Mutating a nanobody against a Herpetosiphon ester cyclase

A leucine sits where a strand gives way to a loop in our target, an ester cyclase from Herpetosiphon, with glycines, threonines and a proline nearby in the chain. The binder is a nanobody. Every structure and binding outcome here is a computed prediction, and none has been measured.

Target sequence: MSEQITLNRQIVHQFIEQCWNQKNLNRSEQLLSPDYVDHAYQPANQAGLIAILEQLSRSFPDHQQQILQTVAEADRVVVQLRFRATHLGEFRGIAPTGQTVDVAVYRMYRLAQGRIAEHWALFDTAGLFQQLQVSLDGQKACQR

Starting nanobody: EVQLVESGGGLVQAGGSLRLSCVASGITLDKSFIAWYRQPPGNERDWVATIHKGFKGDADSVKGRFTVSRDNAKNTLYLQMNSLEPEDTATYYCWDAKEDIWGQGTLVTVSS

In silico complex, binder last:
């Protein structure tokens, strides 16, 4: 594994831990390129990343993303992640259920000059809603 | 048996404040997922706020105005409602997710 590929893997692992798991935006910003492009969130820049972190902190404040596998080649790093959290705030019109969610996420990062320059993601949204939908019956008011 | 009893509702002018209480019996609040809901006239129940394992959440419609808290010694959940608006008029309920139990509700009316 080339020295640059090894460093790129380490930078992405550090970013997952500091940004996604520790929610440390100040340190996370140091790992991003000034020209950072985020294809997963809106707006397609650092503001979109901040917005999704705020959304997740409201809805799933204990969320953690465990790295299962890392594949790296050239300037790309792909991580397979396990997203685990408790549904403790409103999410897309669904009131908190107290249920634990456990879903897959894949993230791809492009690195440039030792910094994260681009991000793509696939999140198992269908699995998430299925887990939350099973819990929705517990929120219904007892009707007379 | 498990019971939840809300109190503290009443009539208040816009801009005013109220503190609601939910007293629990038959369960321990610090081990439960308990939430505040409200049902505006002619509408379904909407989630308002929750506290669980030291985490707090609130609905966007009440963010910055309502604060949930818990007194474990009194086994009581509170909802401090500030800067009340006519749109906050509703019957307020507490809900225990584990037992799927609701209280009887306490009516809050906010006049202009």
């Amino acid at each position: 594994m080339s020295e640059q590929i090894t460093l790129n893997r380490q930078i992405v692992h550090q970013f997952i831990e500091q940004c996604w798991n520790q929610k440390n935006l100040n340190r996370s910003e140091q790992l991003l390129s000034p020209d950072y492009v985020d294809h997963a969130y809106q707006p397609a820049n650092q503001a979109g990343l901040i917005a999704i972190l705020e959304q997740l902190s409201r809805s799933f404040p204990d969320h953690q993303q465990q790295i299962l596998q890392t594949v790296a080649e050239a300037d790309r790093v792909v991580v397979q992640l396990r997203f685990r959290a408790t549904h403790l705030g409103e999410f897309r019109g669904i009131a908190p259920t107290g249920q634990t969610v456990d879903v897959a996420v894949y993230r791809m990062y492009r690195l440039a000059q030792g910094r994260i320059a681009e991000h793509w993601a696939l999140f198992d949204t269908a699995g998430l809603f299925q887990q939350l939908q099973v819990s929705l019956d517990g929120q219904k008011a007892c009707q007379r | 048996e498990v019971q939840l009893v809300e109190s503290g509702g009443g009539l208040v002018q816009a801009g005013g404040s109220l503190r609601l209480s939910c007293v629990a019996s038959g369960i321990t609040l610090d081990k439960s997922f308990i939430a505040w809901y409200r049902q505006p006239p002619g509408n379904e129940r909407d989630w308002v706020a929750t506290i669980h394992k030291g985490f707090k959440g609130d609905a966007d419609s009440v963010k910055g105005r309502f604060t949930v808290s818990r007194d474990n010694a009194k086994n009581t959940l509170y909802l401090q409602m500030n800067s009340l608006e006519p749109e906050d008029t509703a019957t307020y309920y507490c809900w225990d997710a584990k037992e799927d139990i609701w209280g009887q509700g306490t009516l809050v009316t906010v006049s202009s």

Residues are numbered sequentially along each chain, without an antibody numbering scheme. Each round mutates the parent, meaning the best nanobody so far.

Round 1. D100Y replaces an acid in CDR3 with an aromatic ring. The starting nanobody cannot be placed reliably on the target, so D100 has no contacts to describe. Predicted binding weakens, and the parent stays. The mutant is just as hard to place, which leaves no structural explanation.

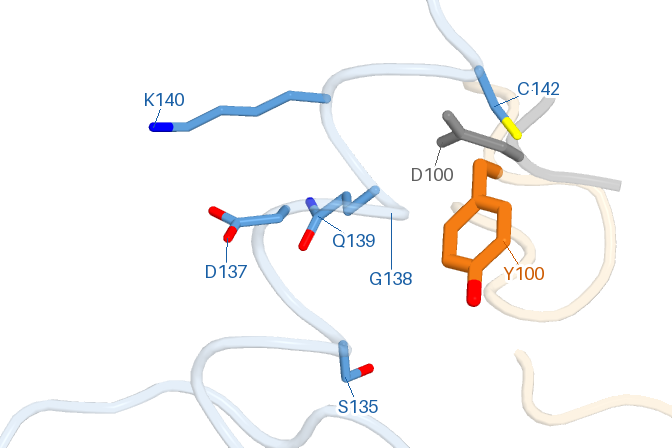
D100Y with target residues including D137, Q139 and K140; in the close-ups the old side chain is gray, the new one orange and the target's residues blue. Here and below, any dashes link polar atoms that lie close in one sampled model; the text goes by what most predictions agree on, which may be fewer bonds.

Round 2. G57L+A59Y enlarges two small CDR2 residues, neither with an assignable partner. The pair reduces predicted binding and is dropped. There is still no trustworthy pose, and we cannot tell which mutation is responsible.

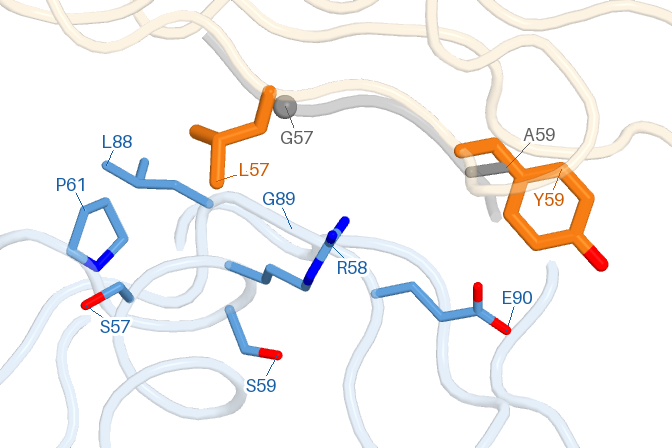
G57L+A59Y with target residues including R58, P61, L88 and E90.

Round 3. A97N puts an amide in place of a CDR3 methyl group that likewise has no defined contacts. The nanobody is predicted to be a better binder and becomes the parent. It now settles on the target, with its N97 hydrogen bonding to the backbone of target T97. Alanine's side chain cannot make such a bond, so this probably helps anchor the pose.

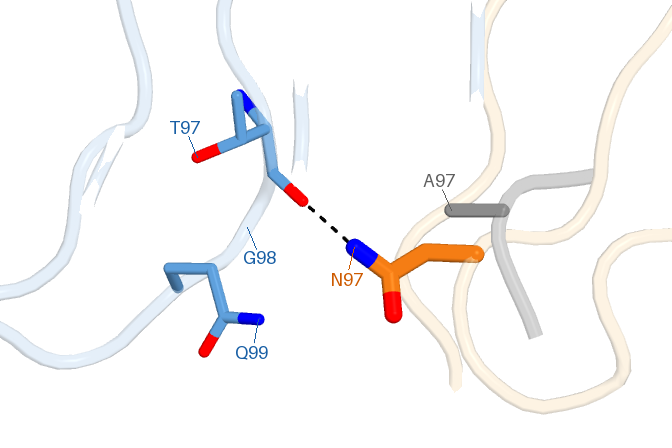
A97N with target T97, G98 and Q99.

Round 4. F33L+F55L turns two rings into leucines. In CDR1, F33 lies against target L88, P96, T97 and G98, while F55 in CDR2 rests on target P61 and L88. Computed binding is about unchanged, so the parent stays. The pose shifts, however: L33 reaches only target P96 and T97, and L55 meets target T86 and L88. Binder T50 gains a hydrogen bond to the target's L88 backbone and packs against L88 and P96. Binder N97 loses its hydrogen bond, binder W47 leaves target A95, and binder D60 moves away from the like charge of target E90. Gains and losses seem to cancel.

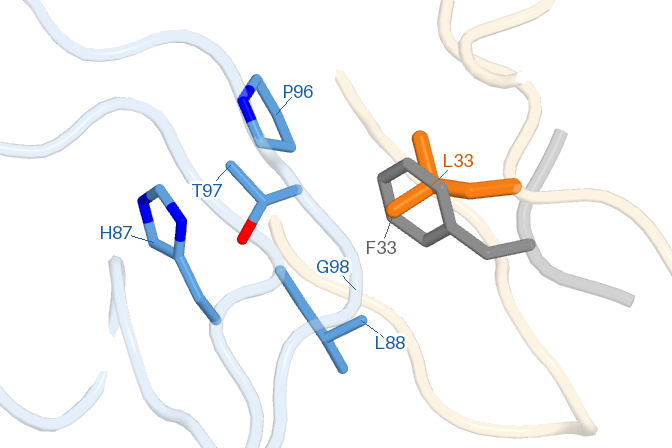
F33L with target H87, L88, P96, T97 and G98.

Round 5. W95I removes a large CDR3 ring that only grazes target T97. It hardly alters predicted binding and is not kept. I95 finds no lasting contact, and binder N97 loses its hydrogen bond. The tryptophan appears dispensable, and that bond alone may not explain the value of N97.

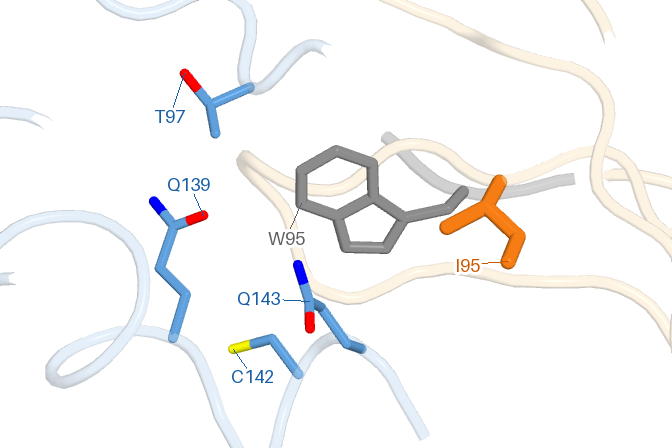
W95I with target T97, Q139, C142 and Q143.

Round 6. G57A+D100K adds a methyl in CDR2, where G57 brushes target L88, and reverses a charge in CDR3, where D100 has no consistent partner. The result is modelled as a better binder, and both mutations go forward. A57 lightly touches target L88 and G89, K100 makes no steady contact, and binder D60 no longer sits close to target E90. A snugger fit or reduced repulsion could be at work, but neither mutation can take the credit alone.

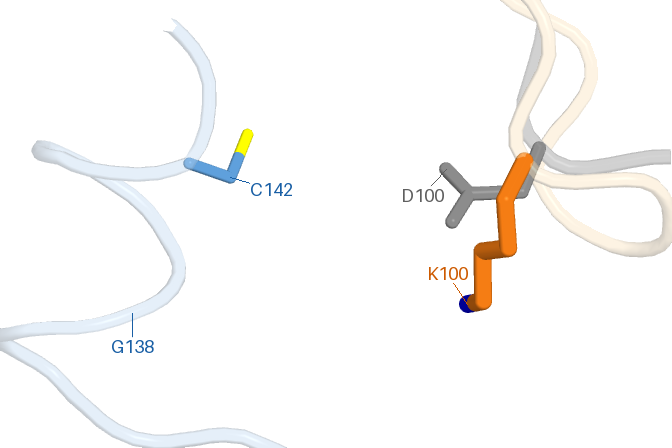
D100K with target G138 and C142.

Round 7. F55R puts a long, positive side chain in place of the ring that now covers target P61, D62 and L88. Predicted binding weakens sharply, and the parent stays. The mutant has no reliable pose. Although target D62 offers an opposite charge, the proline and leucine probably suit a flat, nonpolar ring better.

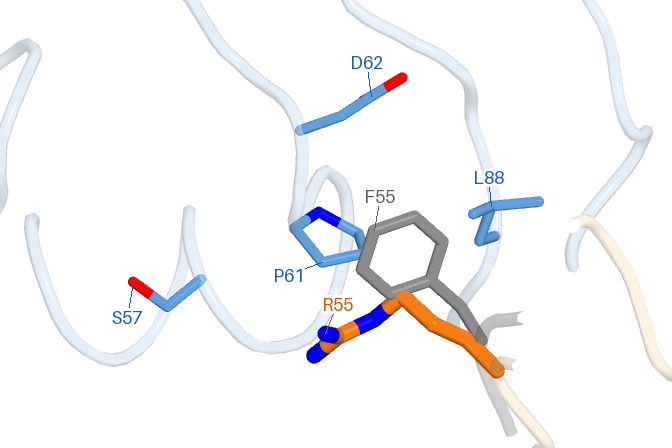
F55R with target S57, P61, D62 and L88.

Round 8. F55L offers the same patch, target P61, D62 and L88, a smaller, branched hydrophobic side chain. It greatly reduces computed binding and is dropped. Again the nanobody cannot be placed with confidence, suggesting that hydrophobicity alone does not replace the ring. The same mutation is tolerated alongside F33L in round 4, so its cost appears to depend on binder position 33.

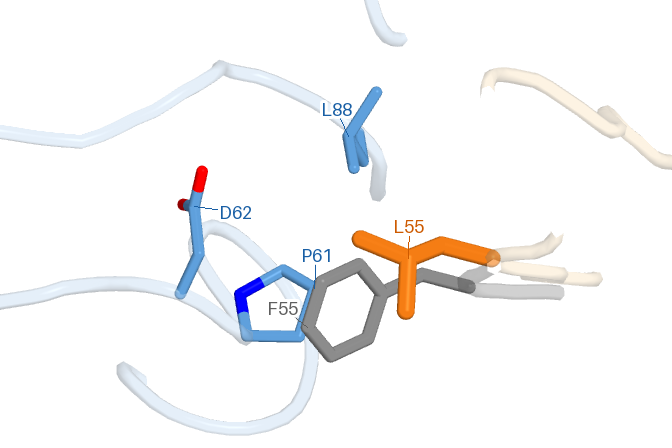
F55L with target P61, D62 and L88.

Round 9. F33M exchanges the CDR1 ring lying on target L88, P96, T97 and G98 for a flexible thioether. The nanobody is predicted to be a far better binder and becomes the parent. M33 keeps the same partners while its neighbours adjust. Binder T50 now packs against target L88 and hydrogen bonds to its backbone, framework W47 trades target A95 for G89, and binder F55 leaves target L88. Methionine probably covers this surface while yielding enough for CDR2 to seat against the loop. Binder T50 also makes that bond in round 4, where F33 is likewise replaced.

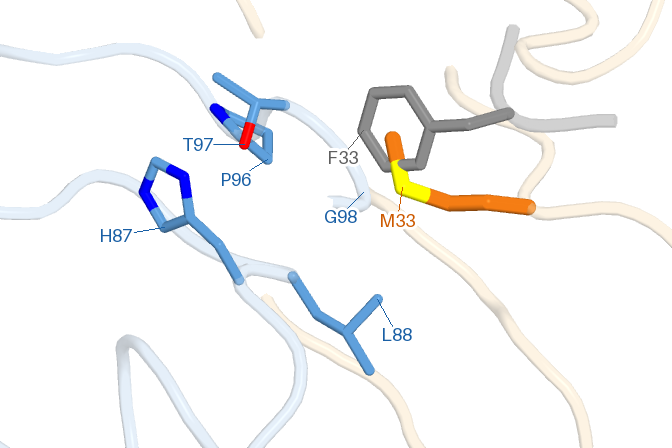
F33M with target H87, L88, P96, T97 and G98.

Round 10. F55L returns in the M33 parent, where the ring rests on target P61 and D62. Predicted binding weakens, and F55 stays. This time the pose survives, with L55 touching target P61, D62 and L88. Reaching another residue need not mean fitting better, and the ring's broad face may match the proline more closely.

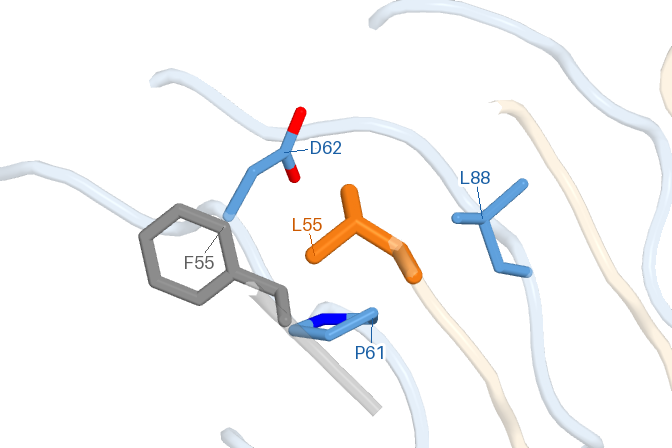
F55L with target P61, D62 and L88.

Round 11. H52Y enlarges a CDR2 ring that leans on target L88. It reduces modelled binding and is not kept. Y52 retains that contact and extends to target T86. The contacts do not explain the loss, though tyrosine may be an awkward size here.

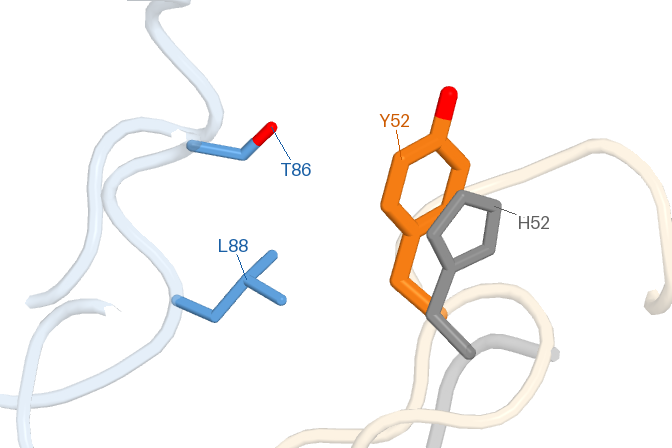
H52Y with target T86 and L88.

Round 12. H52Y+F55L changes both the histidine on target L88 and the phenylalanine on target P61 and D62. The nanobody is expected to be a poorer binder, so the parent stays. Y52 meets target T86 and L88, while L55 touches target D62 and L88 but misses P61. Enlarging one side chain apparently does not compensate for shrinking the other.

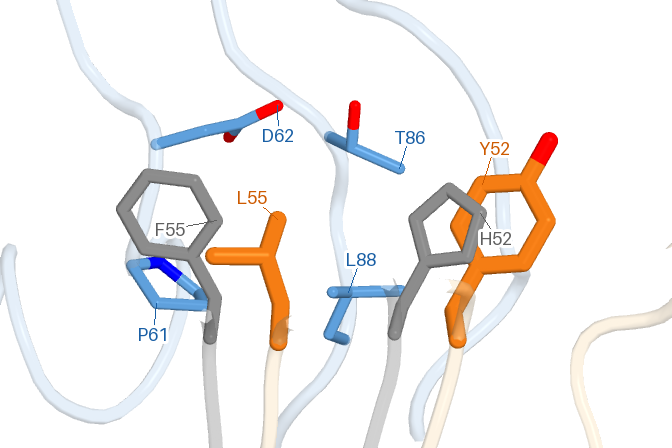
H52Y+F55L with target P61, D62, T86 and L88.

Round 13. H52K replaces the ring against target L88 with a flexible, charged chain. Computed binding weakens, and H52 stays. K52 still lies against that leucine. Since both lysine and tyrosine keep the contact yet fare worse, histidine's compact shape may be what matters.

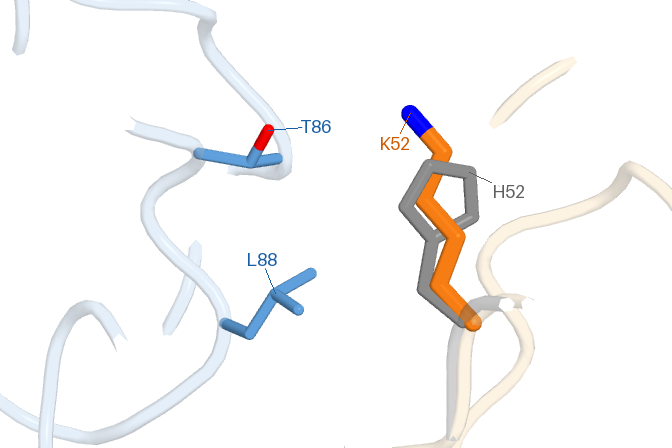
H52K with target T86 and L88, the old binder laid onto the new pose.

Round 14. N97T puts a shorter, branched polar residue where the binder's asparagine hydrogen bonds to the backbone of target T97. It reduces predicted binding and is dropped. The new threonine only grazes target T97, and binder M33 loses its packing against that residue too. The hydroxyl probably lacks the amide's reach and geometry.

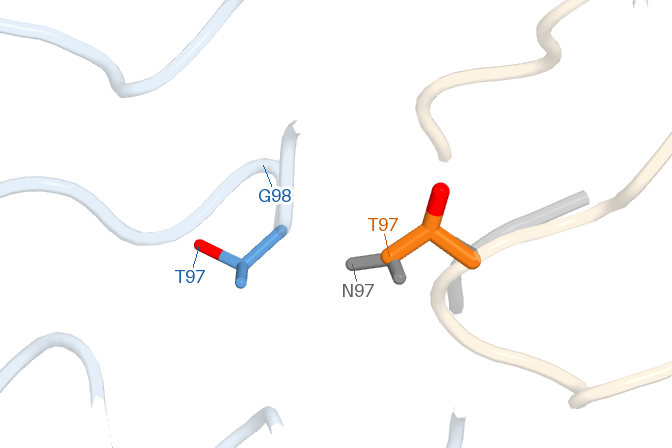
N97T with target T97 and G98, the old binder laid onto the new pose.

Round 15. F55E brings an acid to the ring's position on target P61 and D62. The nanobody is predicted to be a poorer binder, and the parent stays. E55 contacts target P61, D62 and L88, but a carboxylate is probably ill suited to two nonpolar residues and another acid.

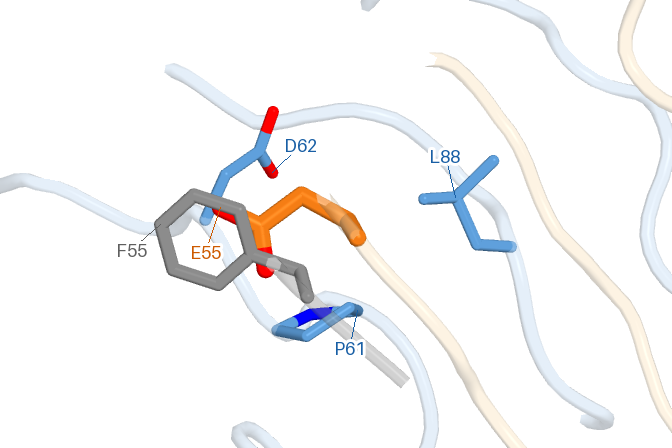
F55E with target P61, D62 and L88.

Round 16. G54D+N97G adds an acid at a CDR2 glycine with no regular partner and removes the side chain bonded to the target's T97 backbone. Predicted binding weakens greatly, and neither mutation is kept. No dependable pose remains. Loss of the asparagine would fit rounds 3 and 14, but G54D is untested alone and may contribute.

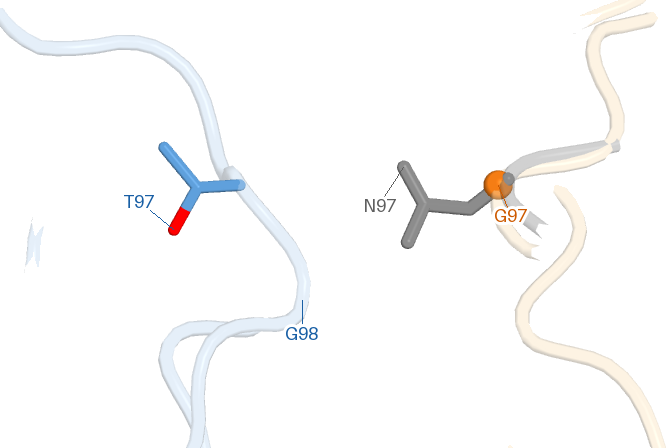
N97G with target T97 and G98, the variant laid onto the earlier design's pose.

The best design is the parent from round 9, carrying F33M+G57A+A97N+D100K. It is predicted to bind far better than the starting nanobody, although confidence in the modelled interface is only moderate.

Final nanobody: EVQLVESGGGLVQAGGSLRLSCVASGITLDKSMIAWYRQPPGNERDWVATIHKGFKADADSVKGRFTVSRDNAKNTLYLQMNSLEPEDTATYYCWDNKEKIWGQGTLVTVSS

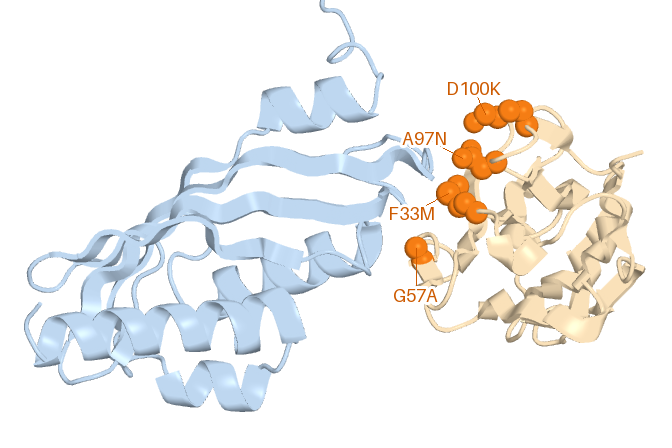
The final complex, with the target pale blue, the binder pale orange and the side chains that differ from the start as orange spheres.

The predictions favor a binder that surrounds target L88 and hydrogen bonds to the nearby backbone. Binder M33, T50, H52 and A57 all gather on that leucine, with binder T50 bonding to its backbone and binder N97 to that of target T97. Around them, binder W47 covers target G89, E90 and P96, and binder F55 covers target P61 and D62. Target R58 forms a hydrogen bond with the backbone of binder D58 and a salt bridge with binder D60, though it also lies against the like charge of binder K63. The roles of binder W47, T50, D58, D60 and K63 rest on the modelled structure alone, since none is mutated.

Among the side chains tried, the predictions prefer flexible, nonpolar methionine at binder position 33, compact histidine at 52, aromatic phenylalanine at 55 and the asparagine amide at 97, with A57 and K100 favored as a pair. They argue against charge of either sign at 55, leucine there on its own, tyrosine or lysine at 52, and shorter side chains at 97.